The target was an SHSP domain-containing protein from Ignicoccus, possibly a single domain of the full protein.

Target sequence: MVRVSPNGKAEPLHTVFDLPDRVEILIDLPLADEKSLTVSLYQKTLKVRAKLREKILIGGYEVEEYVKIMKIPEDVDEEYELEIVNREGPIVVIVFPKAARP

Starting minibinder sequence: YPPPPYILYQLLYNIIKFIANKILKALESSSDDELYEYIEVLEYLVNIFEYLERRYEREEEEDEFERFYFRNFINILEVVIKRIKRALRRRRRA

Every structure and every effect on binding described here was predicted by computation, and none was measured.

The first round put isoleucine in place of Phe68, in the binder's third helix. The modelled interaction got stronger, and this design became the template for further edits. Phenylalanine had lain against the target's Pro30, Ile56, Ile58 and Tyr66, whereas isoleucine reached only Pro30 and Ile58. Elsewhere, the binder's Tyr6 and Tyr69 met the target's Met1, and its Val79 met Val93. A smaller hydrophobic group may have let the surrounding surfaces settle together.

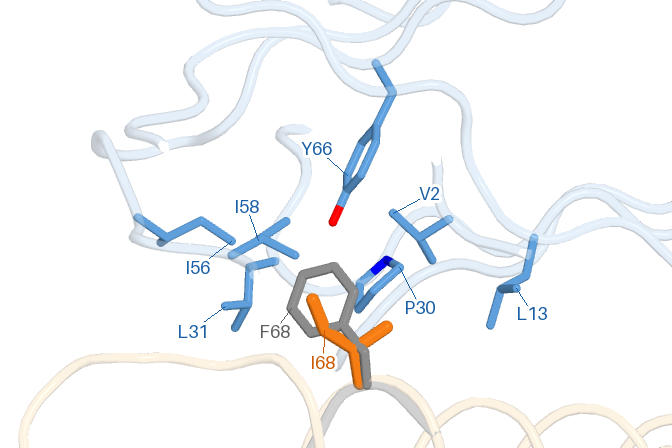
Isoleucine (new, orange) in place of the binder's Phe68 (old, gray), with target residues in blue, including Pro30, Ile56, Ile58 and Tyr66. In every panel, a dashed line is a polar contact in that particular model; a bond that most other predictions lack is treated as absent in the text.

Phenylalanine in place of Ile76, on the same helix, was predicted to be very harmful, and the template was kept. Isoleucine had only grazed the target's Thr15, Phe17 and Leu26, and the ring pressed against them all. However, the binder's Leu24 lost the target's Leu19, and its Asn72 lost a backbone hydrogen bond to Asp28. The ring may have been too bulky for the gap it filled.

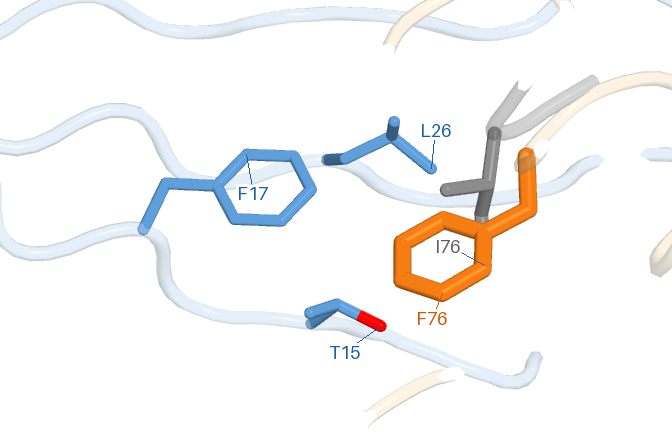
Phenylalanine in place of Ile76, beside the target's Thr15, Phe17 and Leu26.

The next round combined tryptophan in place of Tyr13 in the first helix with tryptophan in place of Tyr69 and histidine in place of Asn75 in the third. The result was expected to be a weaker binder and was set aside. Both tryptophans lay against the target's Leu13, but the tyrosines' hydrogen bonds, to Thr15 and the backbones of His14 and Val2, were gone. Histidine preserved the bonds to the target's Asp28 and Asn86 and added one to the Gly89 backbone. Losing the tyrosine hydroxyls was a plausible cost, though no edit could be blamed individually.

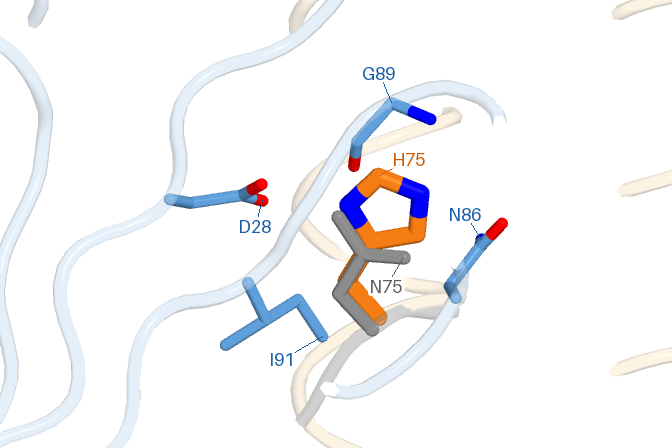
Histidine in place of Asn75, among the target's Asp28, Asn86, Gly89 and Ile91.

With tyrosine in place of Leu24, in the first helix, the design was predicted to bind more tightly and became the template. Leucine had rested on the target's Phe17 and Leu19. Tyrosine retained that packing and extended to the target's Glu24, with which it formed a hydrogen bond. A ring tipped with a hydroxyl appeared to suit a hydrophobic patch bordered by an acid.

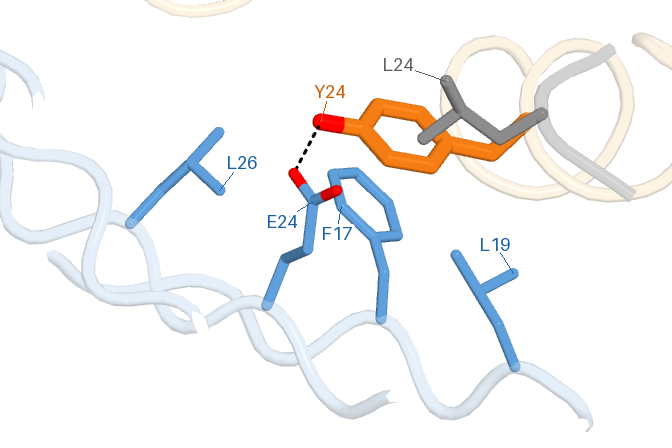
Tyrosine in place of Leu24, with the target's Phe17, Leu19, Glu24 and Leu26.

Phenylalanine in place of Tyr24, serine in place of Asp63 and phenylalanine in place of Tyr69 together made the modelled interaction much weaker, and none was retained. The variant could not be placed reliably on the target, so its contacts were unknown. In the template, the tyrosines had hydrogen-bonded to the target's Glu24 and Val2 backbone, while Asp63, in a binder loop, had bonded to the backbones of Gly59 and Gly60. Several polar anchors may have been disturbed at once.

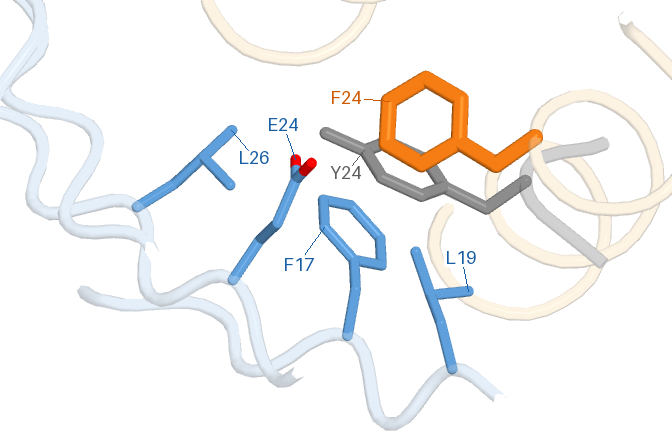
Phenylalanine in place of Tyr24, near the target's Phe17, Leu19 and Glu24.

Another round introduced serine in place of Lys17, leucine in place of Tyr24 and asparagine in place of Arg67. This design was predicted to bind far more weakly and was dropped. Serine hardly reached the target's Thr15, where lysine had packed, and asparagine lost arginine's contact with Leu31. Leucine held only the target's Phe17, giving up Leu19 and Glu24. That agreed with the earlier preference for tyrosine, although all the shortened side chains could have contributed.

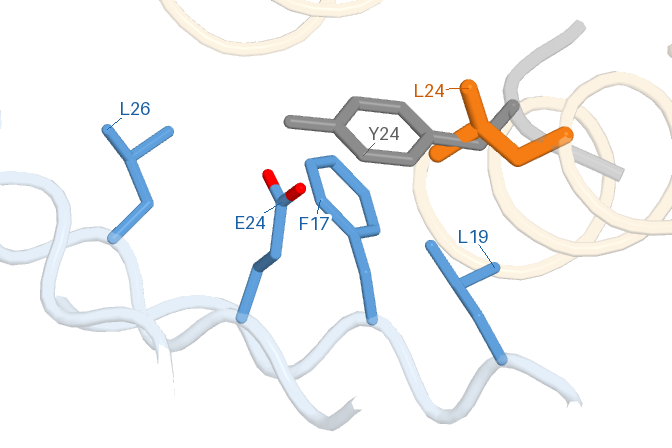
Leucine in place of Tyr24, facing the target's Phe17, Leu19 and Glu24.

Phenylalanine in place of Ile76 was then tried on the Tyr24 template. It was again predicted to be very harmful and was discarded. The ring added the target's Phe17 and Leu26 to isoleucine's contact with Thr15, but the binder's Asp63 came away from Leu57 and Ile58, and its Arg71 from Pro30. Bulk here seemed to disturb the fit elsewhere.

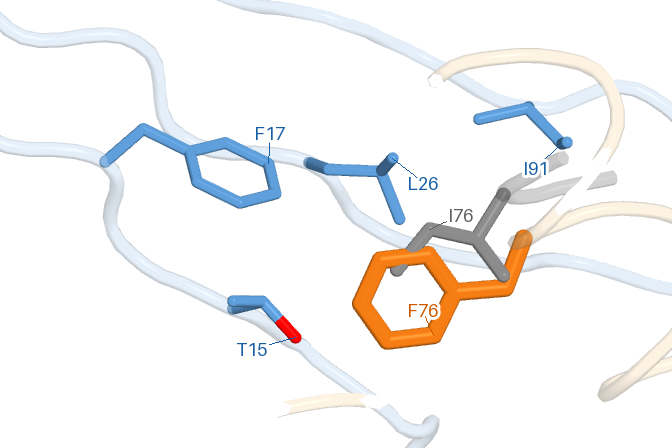
Phenylalanine in place of Ile76, with the target's Thr15, Phe17, Leu26 and Ile91.

The modelled interaction for serine in place of Tyr6, isoleucine in place of Tyr13 and histidine in place of Arg71 was weaker, leaving the template unchanged. Tyr6 had only brushed the target's Gly59, and serine made no lasting contact. Isoleucine kept tyrosine's packing on the target's Leu13, while histidine kept arginine's on Pro30 and added a hydrogen bond to Asp28. The binder's Ile68 and Asn72 lost the target's Leu31 and Pro30, respectively, but these mixed changes offered no clear explanation.

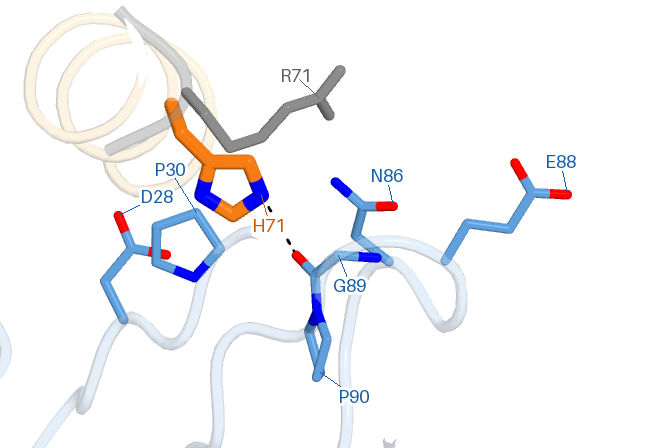
Histidine in place of Arg71, near the target's Asp28 and Pro30.

Valine in place of Leu12, valine in place of Ile68 and lysine in place of Arg86 gave a design expected to be a stronger binder, and all were carried into the template. Position 12 had no persistent target contact before or after. Val68 stayed on the target's Pro30 and Ile58 but released Leu31, and Lys86 gave up arginine's salt bridge with the target's Glu83. Meanwhile, the binder's Tyr13 gained a hydrogen bond to the target's Asp28, and its Arg71 reached Gly89. These indirect gains may have outweighed the losses, but the credit could not be divided among the edits.

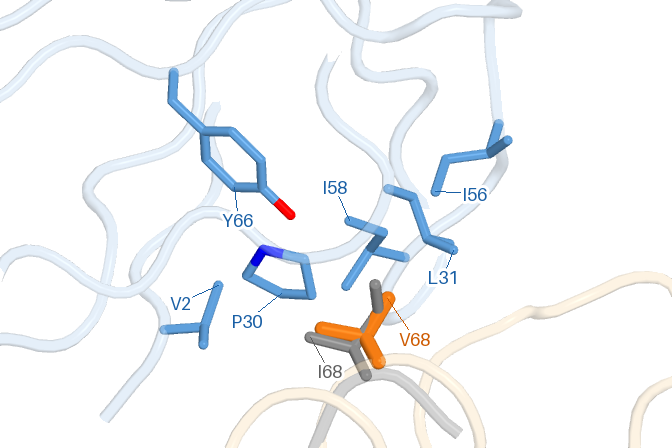
Valine in place of Ile68, with the target's Pro30, Leu31 and Ile58.

Lysine in place of Glu64, in the binder's loop, was predicted to be very harmful and was not adopted. Like glutamate, it packed against the target's Ile56 and formed a backbone-to-backbone hydrogen bond with Leu57. Only the contact between the binder's Arg67 and the target's Leu31 disappeared. So small a change hardly explained the outcome, which left the charge reversal as a possible cause.

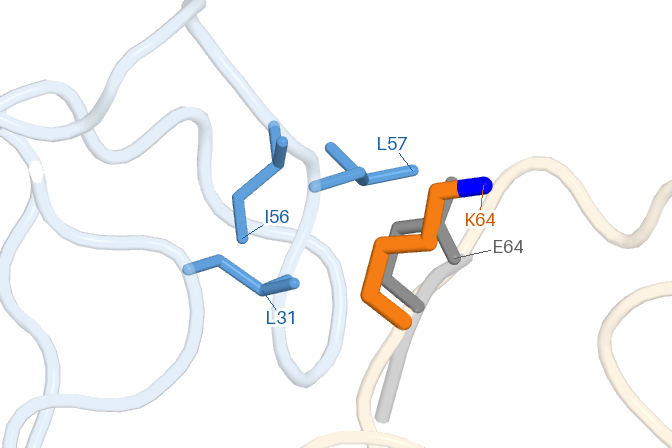
Lysine in place of Glu64, beside the target's Leu31, Ile56 and Leu57.

A design with isoleucine in place of Glu62, in the same loop, was expected to be a much weaker binder, so the template stood. No dependable arrangement of the complex emerged. Glutamate had scarcely touched the target's Leu57, so direct contact could not account for the loss. A branched, hydrophobic residue may have altered the loop's shape.

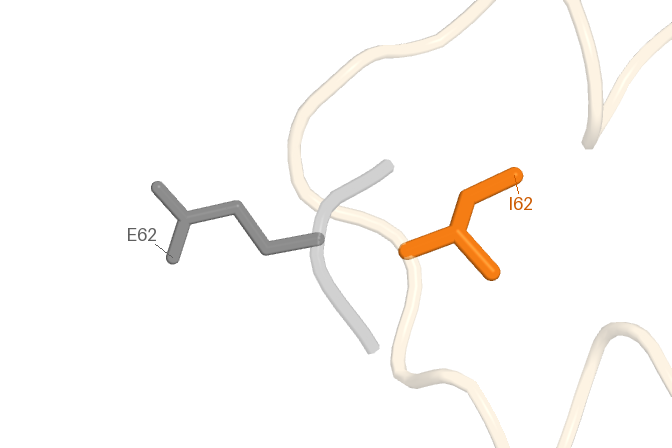
Isoleucine in place of Glu62, laid onto the template's pose, with no target residue close enough to be drawn.

Methionine in place of Ile23, glycine in place of Glu78 and leucine in place of Lys82 were jointly predicted to make binding much weaker, and were abandoned. Position 23 remained clear of the target. In the third helix, glycine lost glutamate's packing on the target's Asn86, while leucine lost lysine's salt bridge with Glu83 and only skimmed Val85. The missing charge pair and glycine's tendency to destabilize helices were both plausible causes.

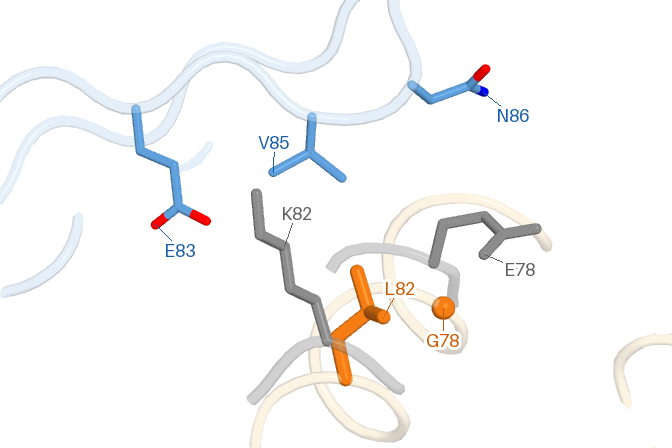
Leucine in place of Lys82 and glycine in place of Glu78, opposite the target's Glu83, Val85 and Asn86.

With lysine in place of Tyr24, the design was predicted to bind far more weakly, and tyrosine was retained. The binder shifted on the target. Lysine left the target's Phe17, Leu19 and Glu24 for a salt bridge with Asp18, which also put it near the like charge of Lys98. The binder's Lys17 and Asn21 lost the target's Thr15 and Phe17, respectively. A flexible, charged chain apparently could not anchor the first helix as the ring had.

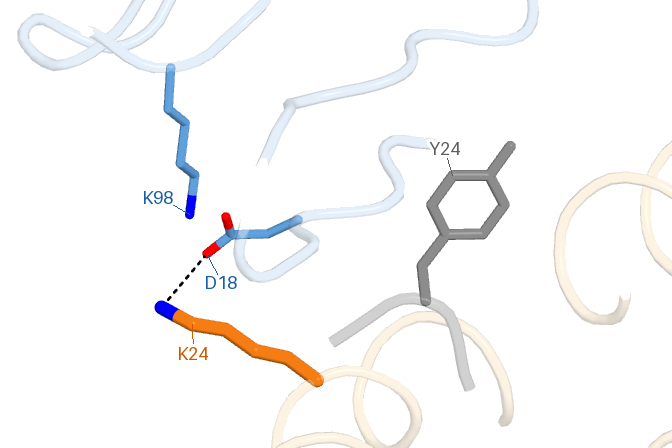
Lysine in place of Tyr24, near the target's Asp18 and Lys98, with the old binder laid onto the new pose.

The modelled interaction got weaker with methionine in place of Asn75, and the edit was not kept. Asparagine had hydrogen-bonded to the target's Asp28, Asn86 and Pro90 backbone. Methionine merely lay against Val85 and Asn86, and the binder moved to a different position. The polar network had probably helped to hold the third helix in register.

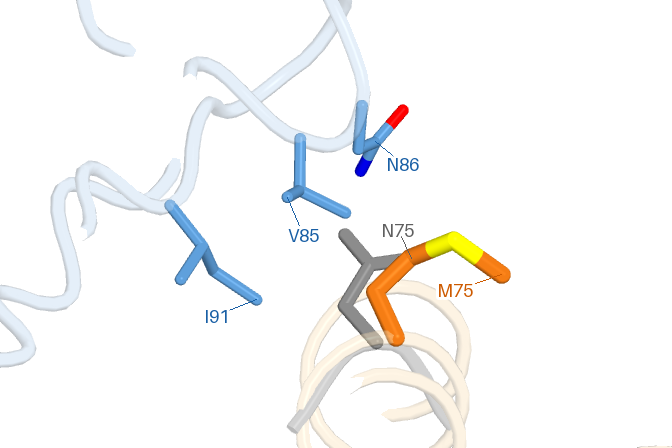
Methionine in place of Asn75, near the target's Val85, Asn86 and Ile91, with the old binder laid onto the new pose.

Leucine in place of Glu64 was predicted to be very harmful, and the template stayed as it was. The contacts with the target's Ile56 and Leu57 survived, but the binder's Arg67 again lost Leu31, its Arg71 lost Gly89 and its Asn75 lost the bond to Pro90. Since neutral and positive replacements had both fared poorly, the acid itself seemed to matter, perhaps by positioning nearby binder side chains.

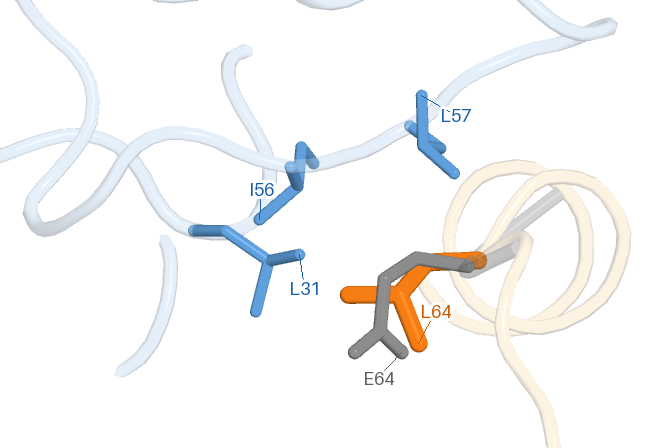
Leucine in place of Glu64, with the target's Leu31, Ile56 and Leu57.

A further round placed methionine in place of Ile23, isoleucine in place of Val68 and glutamate in place of Lys85. The outcome was expected to be a far weaker binder and was not taken forward. Positions 23 and 85 made no stable target contact, and isoleucine touched the target's Pro30 and Ile58 just as valine had. However, the binder's Tyr13 traded its bond to the target's Asp28 for bonds to His14 and Thr15, and its Lys82 lost the salt bridge to Glu83. The new glutamate may have drawn Lys82 away, although its effect was not isolated.

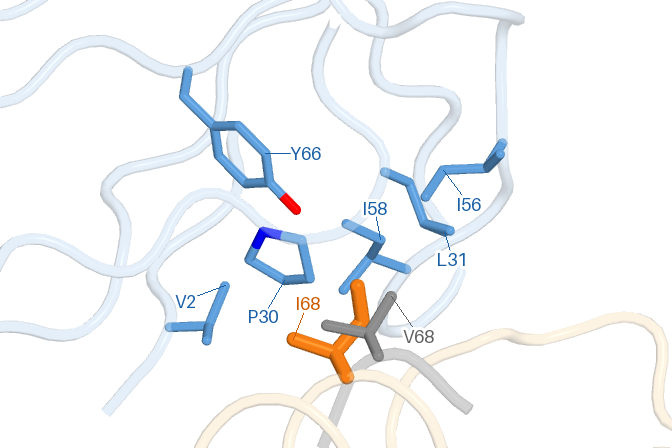
Isoleucine in place of Val68, beside the target's Pro30 and Ile58.

The best design overall therefore carried valine in place of Leu12, tyrosine in place of Leu24, valine in place of Phe68 and lysine in place of Arg86. It was predicted to bind far more tightly than the starting design, with a confidently modelled interface.

Final sequence: YPPPPYILYQLVYNIIKFIANKIYKALESSSDDELYEYIEVLEYLVNIFEYLERRYEREEEEDEFERVYFRNFINILEVVIKRIKKALRRRRRA

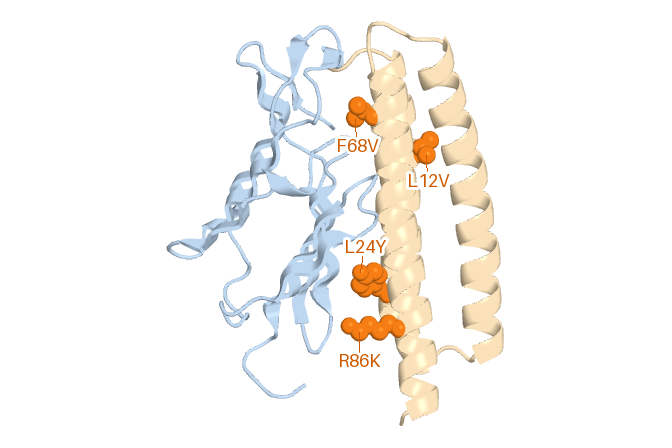
The whole final complex, with the target in pale blue, the binder in pale orange and the side chains that differ from the start as orange spheres.

For this target, the predictions favored tyrosine at binder position 24, covering the target's Phe17 and Leu19 and bonding to its Glu24. They favored a compact aliphatic residue at 68, against Pro30 and Ile58, and isoleucine over phenylalanine at 76, near Thr15. Position 75 was best served by a polar side chain able to bond with the target's Asp28 and Asn86, and the binder's loop by glutamates at 62 and 64. Less certainly, because they were changed only in combination, the predictions supported keeping the binder's hydrogen-bonding Tyr13, Asp63 and Tyr69, and its Lys82 opposite the target's Glu83. They argued against aromatic bulk at 68 or 76, lysine at 24, methionine at 75 and removal of the loop's acids, even where a replacement preserved or added local contacts.